# Side-chain swaps in an antibody Fv directed at a glutaredoxin domain

The surface covered by the binder comprised two loops, the neighbouring strands and a helical face of a glutaredoxin domain-containing protein from Candidatus Omnitrophica bacterium 4484_70.2.

The target sequence was: MTNLKKDIYLKLMEEIILFSGEGCPACDEVKKHLKNPSRIKIVDVTKDEDYARLAFENDILAIPTVAIKTSDGIKKCELKFEGNTVKAKCGNKEIIL

The starting Fv was: VH: QVQLQQSGAELVRPGTSVKVSCKASGYSFTVFYMEWIKQRPGQGLEWIGVIDPINGKTNYNEKFRVKATLTADKSSSTAYMQLSSLTSDDSAVYFCARGNFKYWGQGTLVTVSA VL: DIVMTQAAPSVPVTPGESVSISCRSSKSLLDSDGENELFWFLQRPGQSPQVLIYRASNRASGVPDRFSGSGSGTAFTLRISRVEAEDVGVYYCMQNLQYPLTFGSGTRLEIK

A model of the two together, with the target as the first chain:
Amino acid sequence: MTNLKKDIYLKLMEEIILFSGEGCPACDEVKKHLKNPSRIKIVDVTKDEDYARLAFENDILAIPTVAIKTSDGIKKCELKFEGNTVKAKCGNKEIIL
Amino acid sequence: QVQLQQSGAELVRPGTSVKVSCKASGYSFTVFYMEWIKQRPGQGLEWIGVIDPINGKTNYNEKFRVKATLTADKSSSTAYMQLSSLTSDDSAVYFCARGNFKYWGQGTLVTVSA
Amino acid sequence: DIVMTQAAPSVPVTPGESVSISCRSSKSLLDSDGENELFWFLQRPGQSPQVLIYRASNRASGVPDRFSGSGSGTAFTLRISRVEAEDVGVYYCMQNLQYPLTFGSGTRLEIK
């Protein structure tokens, strides 16, 4: 029914994280194509020390990178562009960003 | 090896507060949520709430919203639960468990003695 | 709140036999990905709970294959084949679909 039912489509405390930073044209391109930006935690690794450390500890060494945080931890996703749509493939799961 | 080590048993008086600690080792502390669970003697399990250690965000069972305060200290990899205004109903074993519930602390017995 | 019901407070079993433990939820536990958000735990006497099954049917690592979970929606079953003495304890189901997380009241497995 409504996009206000986003809790129905997200698991408990599931968080989609876009690791980005200033001066990153590829990051800007991803942000430009987000269909659901309110569902995505966009972090700037040059400004947020906690998320920068989280990224480093989880082998997230480049930006832009999308990861999903769940009760099972954090999982790095593969970004894909399909036309005007950007998707994240996280294991067997695809998420339209 | 992943380990959750909880603080020792507490014997406290009604109306006081207590703070239970849960020190994590063997994994990246901020990657996983920390859950807290209550078990009264000889009884079942009740979920108290959860904290995300990286940002301090919490979600509480409404039954415990006033009773319990969850915090996390990233520098020491330690989660805390403070219980306030203690009554005999708060006498229980309290567990911390890492998100996905694969690892549990050993439990902390809190006894509130009249 | 989602109510989790384990109708049997205890189940007696003869070693070597099989047993099933039931759990019902007041609401479907299927999430948006089609996964049933249900855990089974065992709590042995004097110990912390131990996860046996996650997402209704997946065994946690290190859990013997004689434990299996089944069911979907609102009705779930934990089956223990060839029960051993070490299986004695209380079995809890728990839903992980929505906050607050809620447990069943537990089913004690007793050796006859």

Binder residues are marked HC (heavy chain) or LC (light chain) and numbered sequentially along each chain; residues without a chain label belong to the target. All structures, and all judgements of whether a swap strengthened, weakened or preserved binding, came from computation rather than measurement.

At the outset, CDR-H1 and CDR-H3 met the target loop running from T70 to G73. CDR-H2 reached K69 on the adjoining strand and the helical residues D50, Y51 and L54, while the light chain lay along the stretch from Y9 to M13. Each variant was made from, and compared with, the best design so far, here called the working design.

## 1. LC position 96

The first swap was N to G at position 96 of the LC, in CDR-L3, where asparagine grazed L12. Per the model, it probably left recognition of the target intact, and it was not kept. Glycine lay marginally against L10 and L12. HC F101 and LC F39 gained packing with L10 while LC S32 left Y9, so small gains and losses may have cancelled.

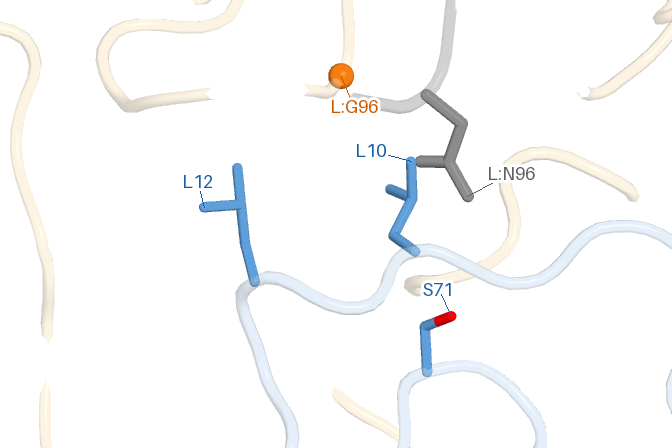
N to G at LC position 96 beside L10, L12 and S71, with the old side chain gray, the new one orange and target residues blue. Only one of the repeated predictions is pictured each time, with dashes for its possible hydrogen bonds; some don't hold up in repeat predictions, and the text doesn't count them.

## 2. HC position 99

In CDR-H3, G to K at position 99 of the HC replaced a glycine that only just reached S71. In terms of predicted binding, this was a large step backward from the working design. No reliable complex emerged. A long, charged side chain plausibly found no room where there had been only a hydrogen.

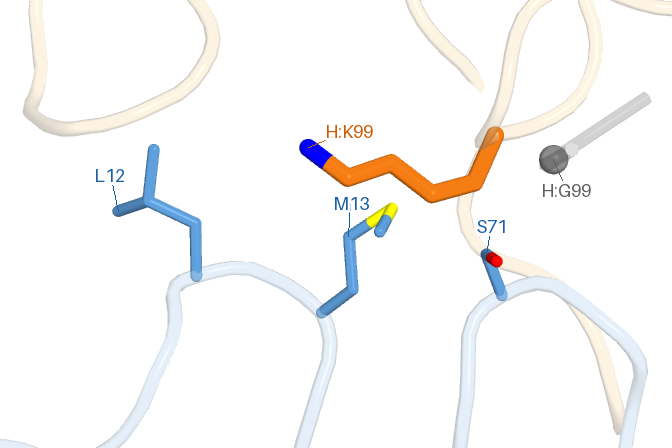
G to K at HC position 99, with target residues L12, M13 and S71.

## 3. HC positions 30, 54 and 57

This variant combined T to I at position 30, I to R at position 54 and K to G at position 57 of the HC. The threonine had made a backbone hydrogen bond to K69, the isoleucine had rested on D50, Y51 and L54, and the lysine had brushed E15. With these swaps, modelled binding weakened greatly. The binder could not be placed with confidence, and no single swap could be blamed.

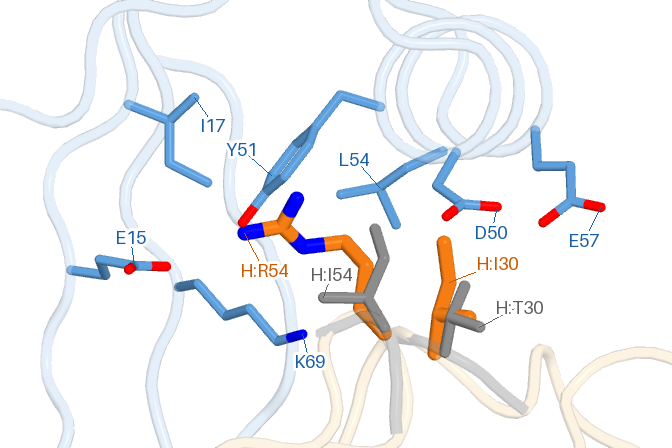
I to R at HC position 54 and T to I at HC position 30, laid onto the earlier pose near D50, Y51, L54 and K69.

## 4. LC position 99

The swap Y to H at position 99 of the LC altered a CDR-L3 ring lying against L12 and M13. With the binder carrying histidine, affinity was expected to rise substantially, and this became the working design. Histidine touched the same residues. A smaller, more polar ring may have fitted better, but the contacts did not explain the gain.

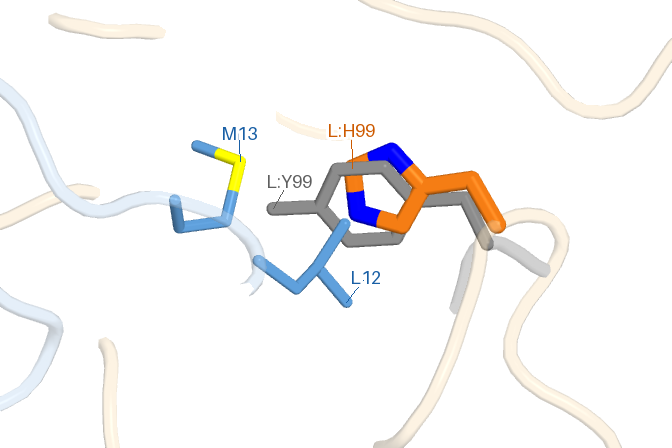
Y to H at LC position 99, beside target residues L12 and M13.

## 5. HC positions 33 and 50, LC position 101

Here Y to D at position 33 and V to I at position 50 of the HC accompanied L to I at position 101 of the LC. The tyrosine had hydrogen-bonded to the M13 backbone and covered M13, K69, T70 and S71; the valine had met M13, and the leucine had skimmed L12. In this variant, the computed interaction was weakened. The binder sat differently, with HC D33 forming a salt bridge to K41 and neither isoleucine in steady contact. Losing the broad aromatic ring was a plausible cause, though not an isolated one.

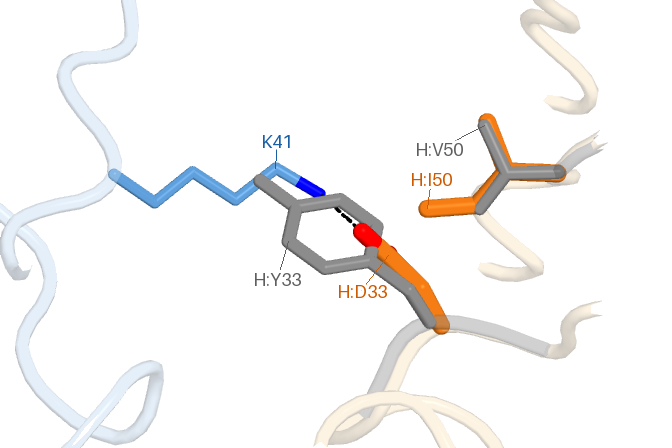
Y to D at HC position 33 and V to I at HC position 50 with K41, the old binder laid onto the new pose.

## 6. HC position 99

The glycine bordering S71 was replaced again, by G to Y at position 99 of the HC. The predicted binding call was a large loss, with no dependable pose. Since lysine and tyrosine differ in chemistry but share bulk, lack of space was the likelier explanation, although the loop may also have needed glycine's flexibility.

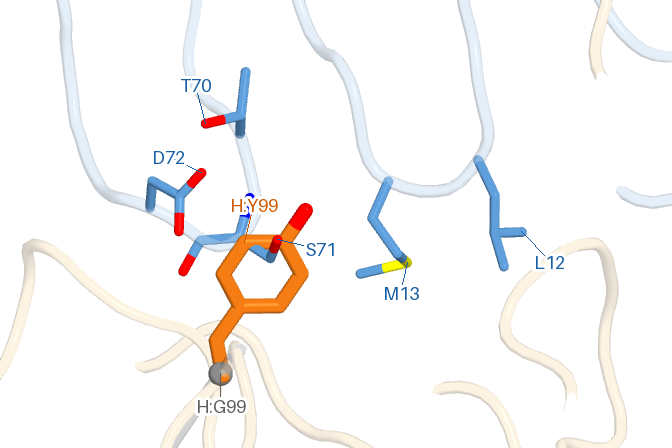
G to Y at HC position 99, laid onto the earlier pose near M13, T70, S71 and D72.

## 7. HC positions 28, 32 and 100

The HC received S to N at position 28, F to L at position 32 and N to T at position 100. Serine had hydrogen-bonded to E57, phenylalanine had covered D72 and G73, and asparagine had touched S71 and hydrogen-bonded to D72. Per the model, the combination probably impaired recognition severely. HC N28 retained the bond to E57, but HC L32 and HC T100 packed only against D72, and HC V31 left G73. A looser hold on this loop may have outweighed a new salt bridge from LC R55 to D72.

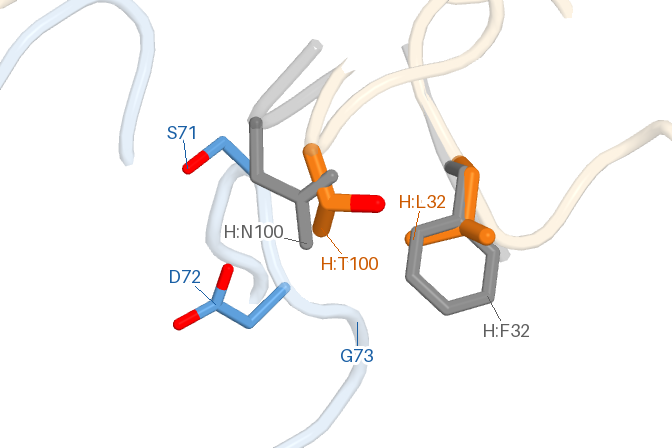
F to L at HC position 32 and N to T at HC position 100, with S71, D72 and G73.

## 8. HC positions 32 and 99, LC position 99

This variant joined F to H at position 32 and G to Y at position 99 of the HC with H to M at position 99 of the LC. Phenylalanine had lain over D72 and G73, glycine near S71, and histidine against L12 and M13. For predicted binding, it was a long step backward, and no credible complex formed. The tyrosine swap, already damaging alone, could have sufficed, leaving the other two unjudged.

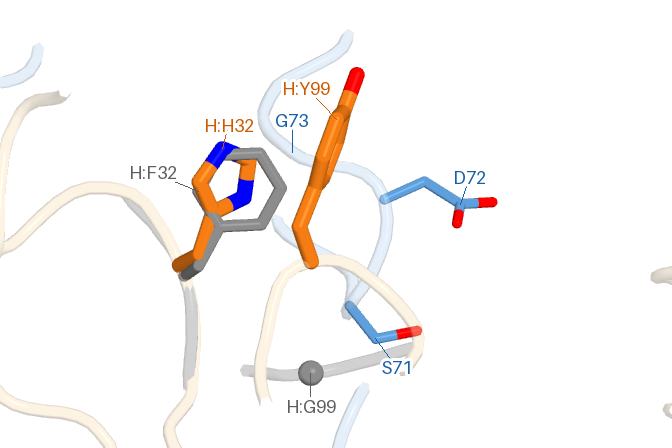
F to H at HC position 32 and G to Y at HC position 99, with S71, D72 and G73.

## 9. HC positions 28, 30 and 100

The HC swaps were S to A at position 28, T to V at position 30 and N to T at position 100, replacing residues hydrogen-bonded to E57, K69 and D72, respectively. With them, computed binding weakened. Alanine rested on E57, valine scarcely reached D50 and K69, and threonine lay against D72. Trading hydrogen bonds for simple packing probably cost binding, though each swap's share was unknown.

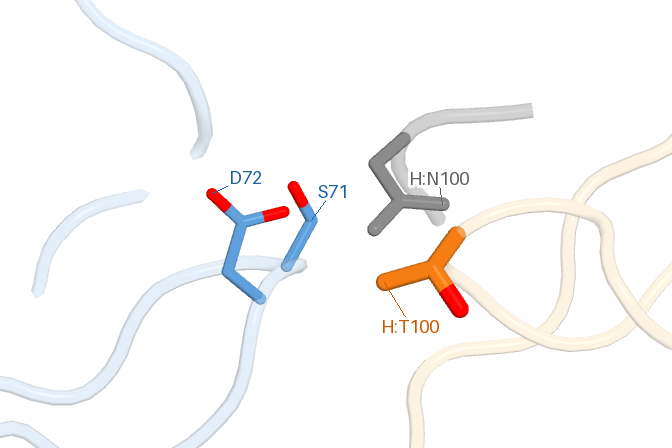
N to T at HC position 100, beside target residues S71 and D72.

## 10. LC position 97

In CDR-L3, L to I at position 97 of the LC changed a residue in faint contact with L12. Affinity was predicted to rise with isoleucine in place, and the swap entered the working design. Isoleucine itself only grazed K11 and L12. Elsewhere, HC Y33 and HC D52 gained contacts with K69, and HC K57 with M13, whereas LC D33 left K11 and LC H99 left M13. The benefit seemed indirect, perhaps because branching nearer the backbone adjusted the loop.

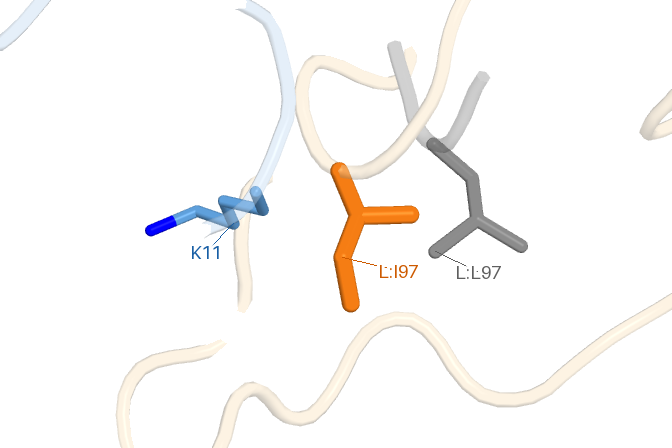
L to I at LC position 97, beside target residue K11.

## 11. HC position 54

The swap I to F at position 54 of the HC enlarged the CDR-H2 residue seated on D50, Y51 and L54. In this variant, the modelled interaction was weakened. Phenylalanine kept those partners, but packing was lost between HC V31 and L54, HC D52 and K69, and HC K74 and D50. The ring may have propped its neighbours away from the target.

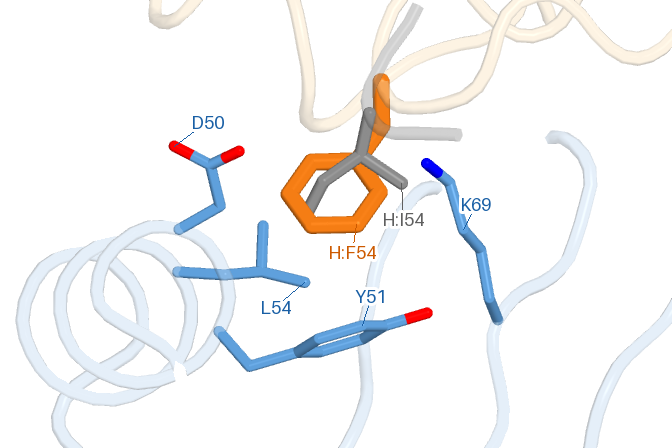
I to F at HC position 54, with D50, Y51, L54 and K69.

## 12. HC position 52

A charge reversal, D to K at position 52 of the HC, replaced a CDR-H2 aspartate that formed a salt bridge with K69 while lying close to the like-charged E15. The computed call was a heavy loss. No trustworthy pose remained, suggesting that pairing with K69 mattered more than relieving repulsion from E15.

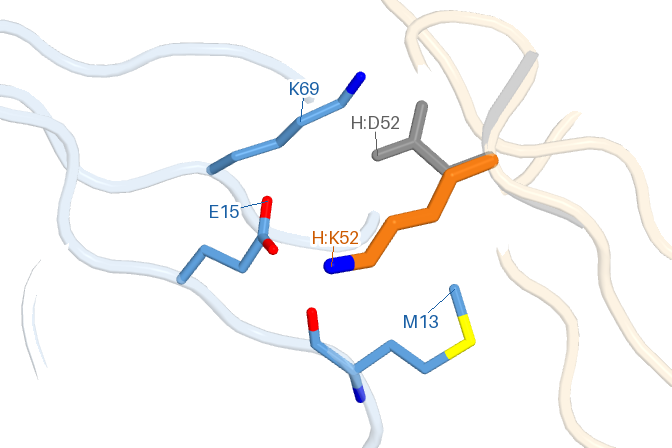
D to K at HC position 52, laid onto the earlier pose near M13, E15 and K69.

## 13. HC position 100

The swap N to D at position 100 of the HC altered a CDR-H3 residue that now shared a backbone hydrogen bond with S71 and leaned on D72. Per the model, it probably impaired recognition greatly. Aspartate kept the backbone bond but left D72; HC Y33 lost its bond to K69, and HC K57 and HC N59 parted from M13. A negative charge near D72 may have been unfavourable in this particular sequence context.

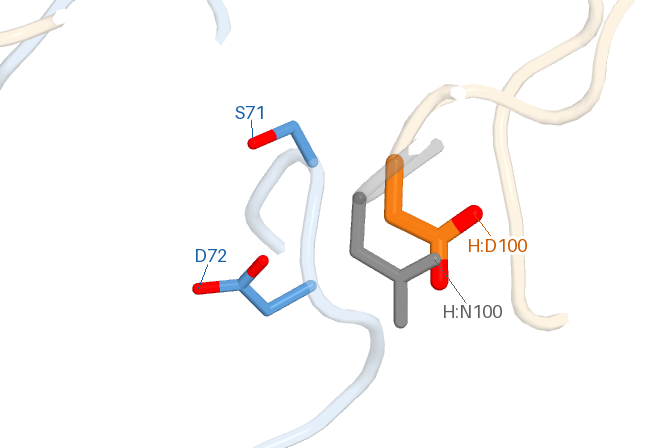
N to D at HC position 100, beside target residues S71 and D72.

## 14. HC position 33

In CDR-H1, Y to N at position 33 of the HC replaced a residue that spanned M13, K69, T70 and S71 and hydrogen-bonded to the backbones of M13 and K69. In predicted binding, this fell far behind the working design, and the complex could not be reliably modelled. Like aspartate earlier, asparagine was probably too short to bridge the two target loops.

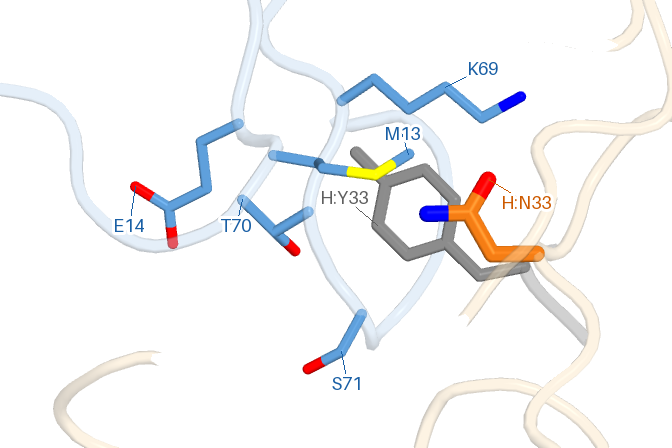
Y to N at HC position 33, laid onto the earlier pose near M13, K69, T70 and S71.

## 15. HC position 31

The swap V to N at position 31 of the HC put an amide where valine had touched L54 and G73. With it, predicted binding held steady, and the working design was unchanged. Asparagine hydrogen-bonded to N58, and LC D33 regained K11, while some HC contacts with K69 and M13 lapsed. The polar gains apparently balanced the lost packing.

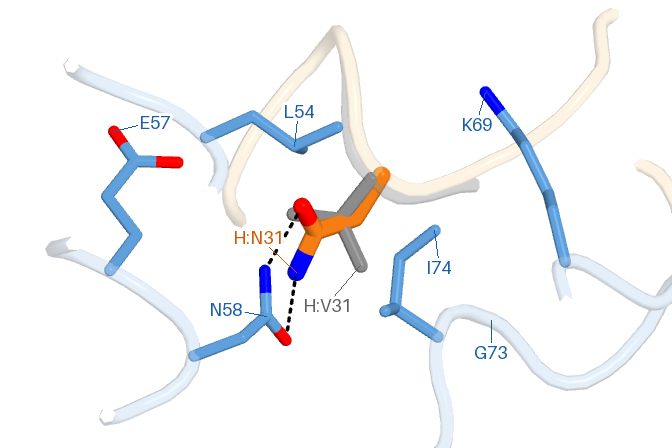
V to N at HC position 31, with L54, N58, G73 and I74.

## 16. HC position 100

Next, N to F at position 100 of the HC replaced the asparagine engaging the S71 backbone and D72. For a binder carrying this ring, affinity was expected to fall sharply. Phenylalanine lay against S71 without the backbone hydrogen bond, and HC Y33 and HC D52 lost contacts with K69. Its bulk probably disturbed the close approach of the two backbones.

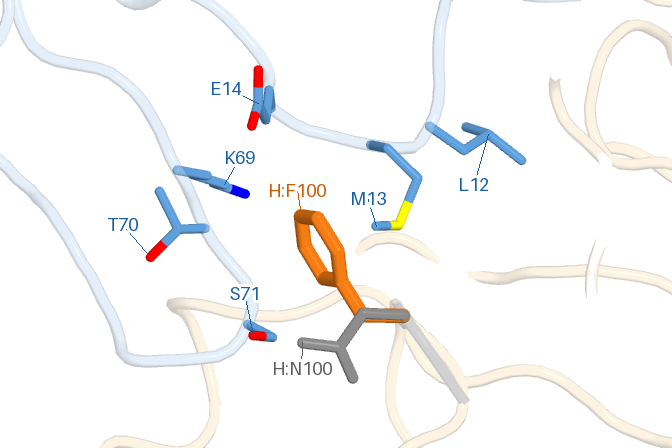
N to F at HC position 100 near M13, K69, T70 and S71, the old binder laid onto the new pose.

## 17. HC positions 31, 34 and 100

The HC received V to T at position 31, M to H at position 34 and N to D at position 100. Valine had touched L54 and G73, methionine had made no lasting target contact, and asparagine had engaged S71 and D72. In this variant, the computed interaction was strengthened, and all three swaps were carried forward.

Threonine hydrogen-bonded to N58 while packing against G73 and I74, uniting asparagine's polar role with valine's shape. Histidine stayed off the target, and aspartate kept the backbone bond to S71. Because the aspartate swap alone had been strongly harmful, one or both of its companions presumably offset or accommodated it, but their effects were not separated.

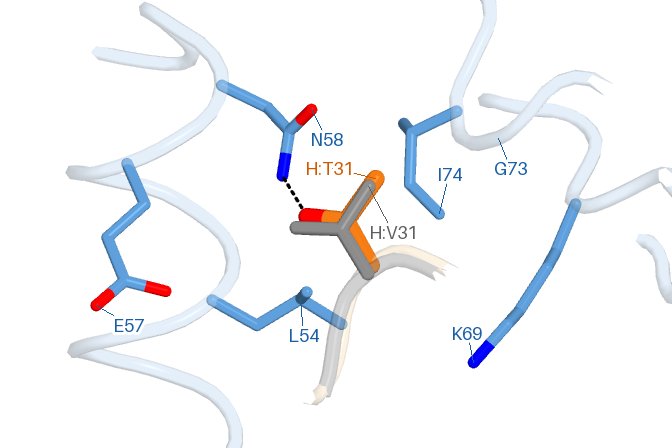
V to T at HC position 31, with L54, N58, G73 and I74.

## 18. HC position 54

The swap I to S at position 54 of the HC shortened the side chain resting on D50, Y51 and L54. The predicted call was a loss. Serine made only glancing contact with Y51 and K69. Together with the phenylalanine result, this suggested that the helical patch suited a hydrophobic side chain of intermediate size.

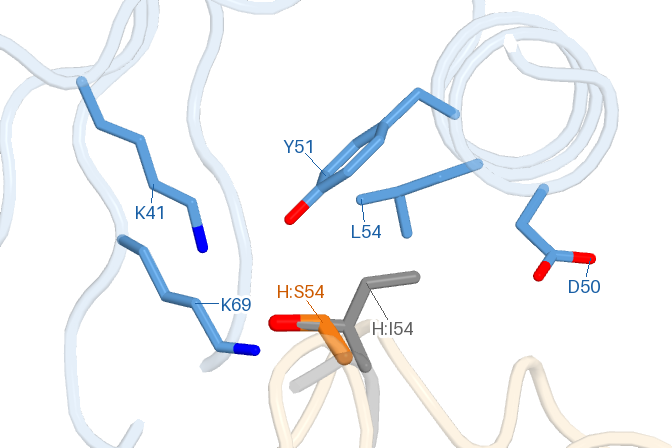
I to S at HC position 54, with D50, Y51, L54 and K69.

## The resulting design and the target's preferences

Variant 17 was the best overall, with a confidently modelled interface and predicted binding far better than at the start. It carried LC I97 and LC H99 together with HC T31, HC H34 and HC D100.

Its sequence was: VH: QVQLQQSGAELVRPGTSVKVSCKASGYSFTTFYHEWIKQRPGQGLEWIGVIDPINGKTNYNEKFRVKATLTADKSSSTAYMQLSSLTSDDSAVYFCARGDFKYWGQGTLVTVSA VL: DIVMTQAAPSVPVTPGESVSISCRSSKSLLDSDGENELFWFLQRPGQSPQVLIYRASNRASGVPDRFSGSGSGTAFTLRISRVEAEDVGVYYCMQNIQHPLTFGSGTRLEIK

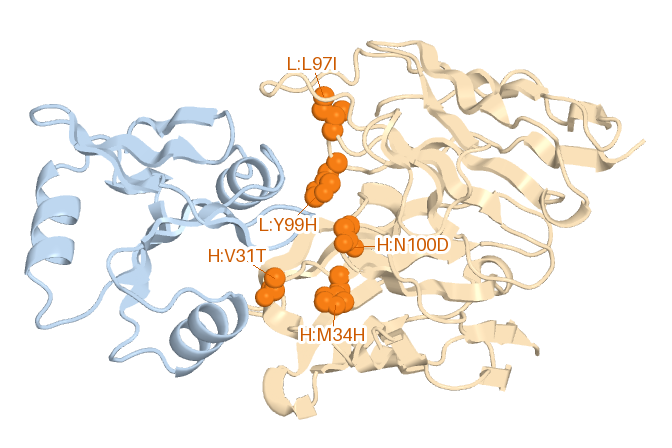
The whole final complex, with the target pale blue, the binder pale orange and side chains that differ from the start as orange spheres.

The predictions favoured an interface carried mainly by the heavy chain: tyrosine at HC 33 to span M13 and K69 to S71, an acid at HC 52 to pair with K69, and a medium aliphatic residue at HC 54 against the helix. Evidence from combined swaps, and hence less certain, supported phenylalanine at HC 32 over D72 and G73, and small hydroxyl-bearing residues at HC 28, 30 and 31, facing E57, K69 and N58. In the light chain, histidine at LC 99 and isoleucine at LC 97 were each favoured, for reasons the contacts left unclear. Salt bridges from HC K74 to D50, LC D33 to K93 and LC R55 to D72 completed the interface but were never tested directly.

The predictions disfavoured bulk in place of HC G99, a positive charge at HC 52, short polar residues at HC 33, and either phenylalanine or serine at HC 54. At HC 100, beside S71, they argued against an aromatic ring and supported asparagine, or aspartate only in the company of HC T31 and HC H34.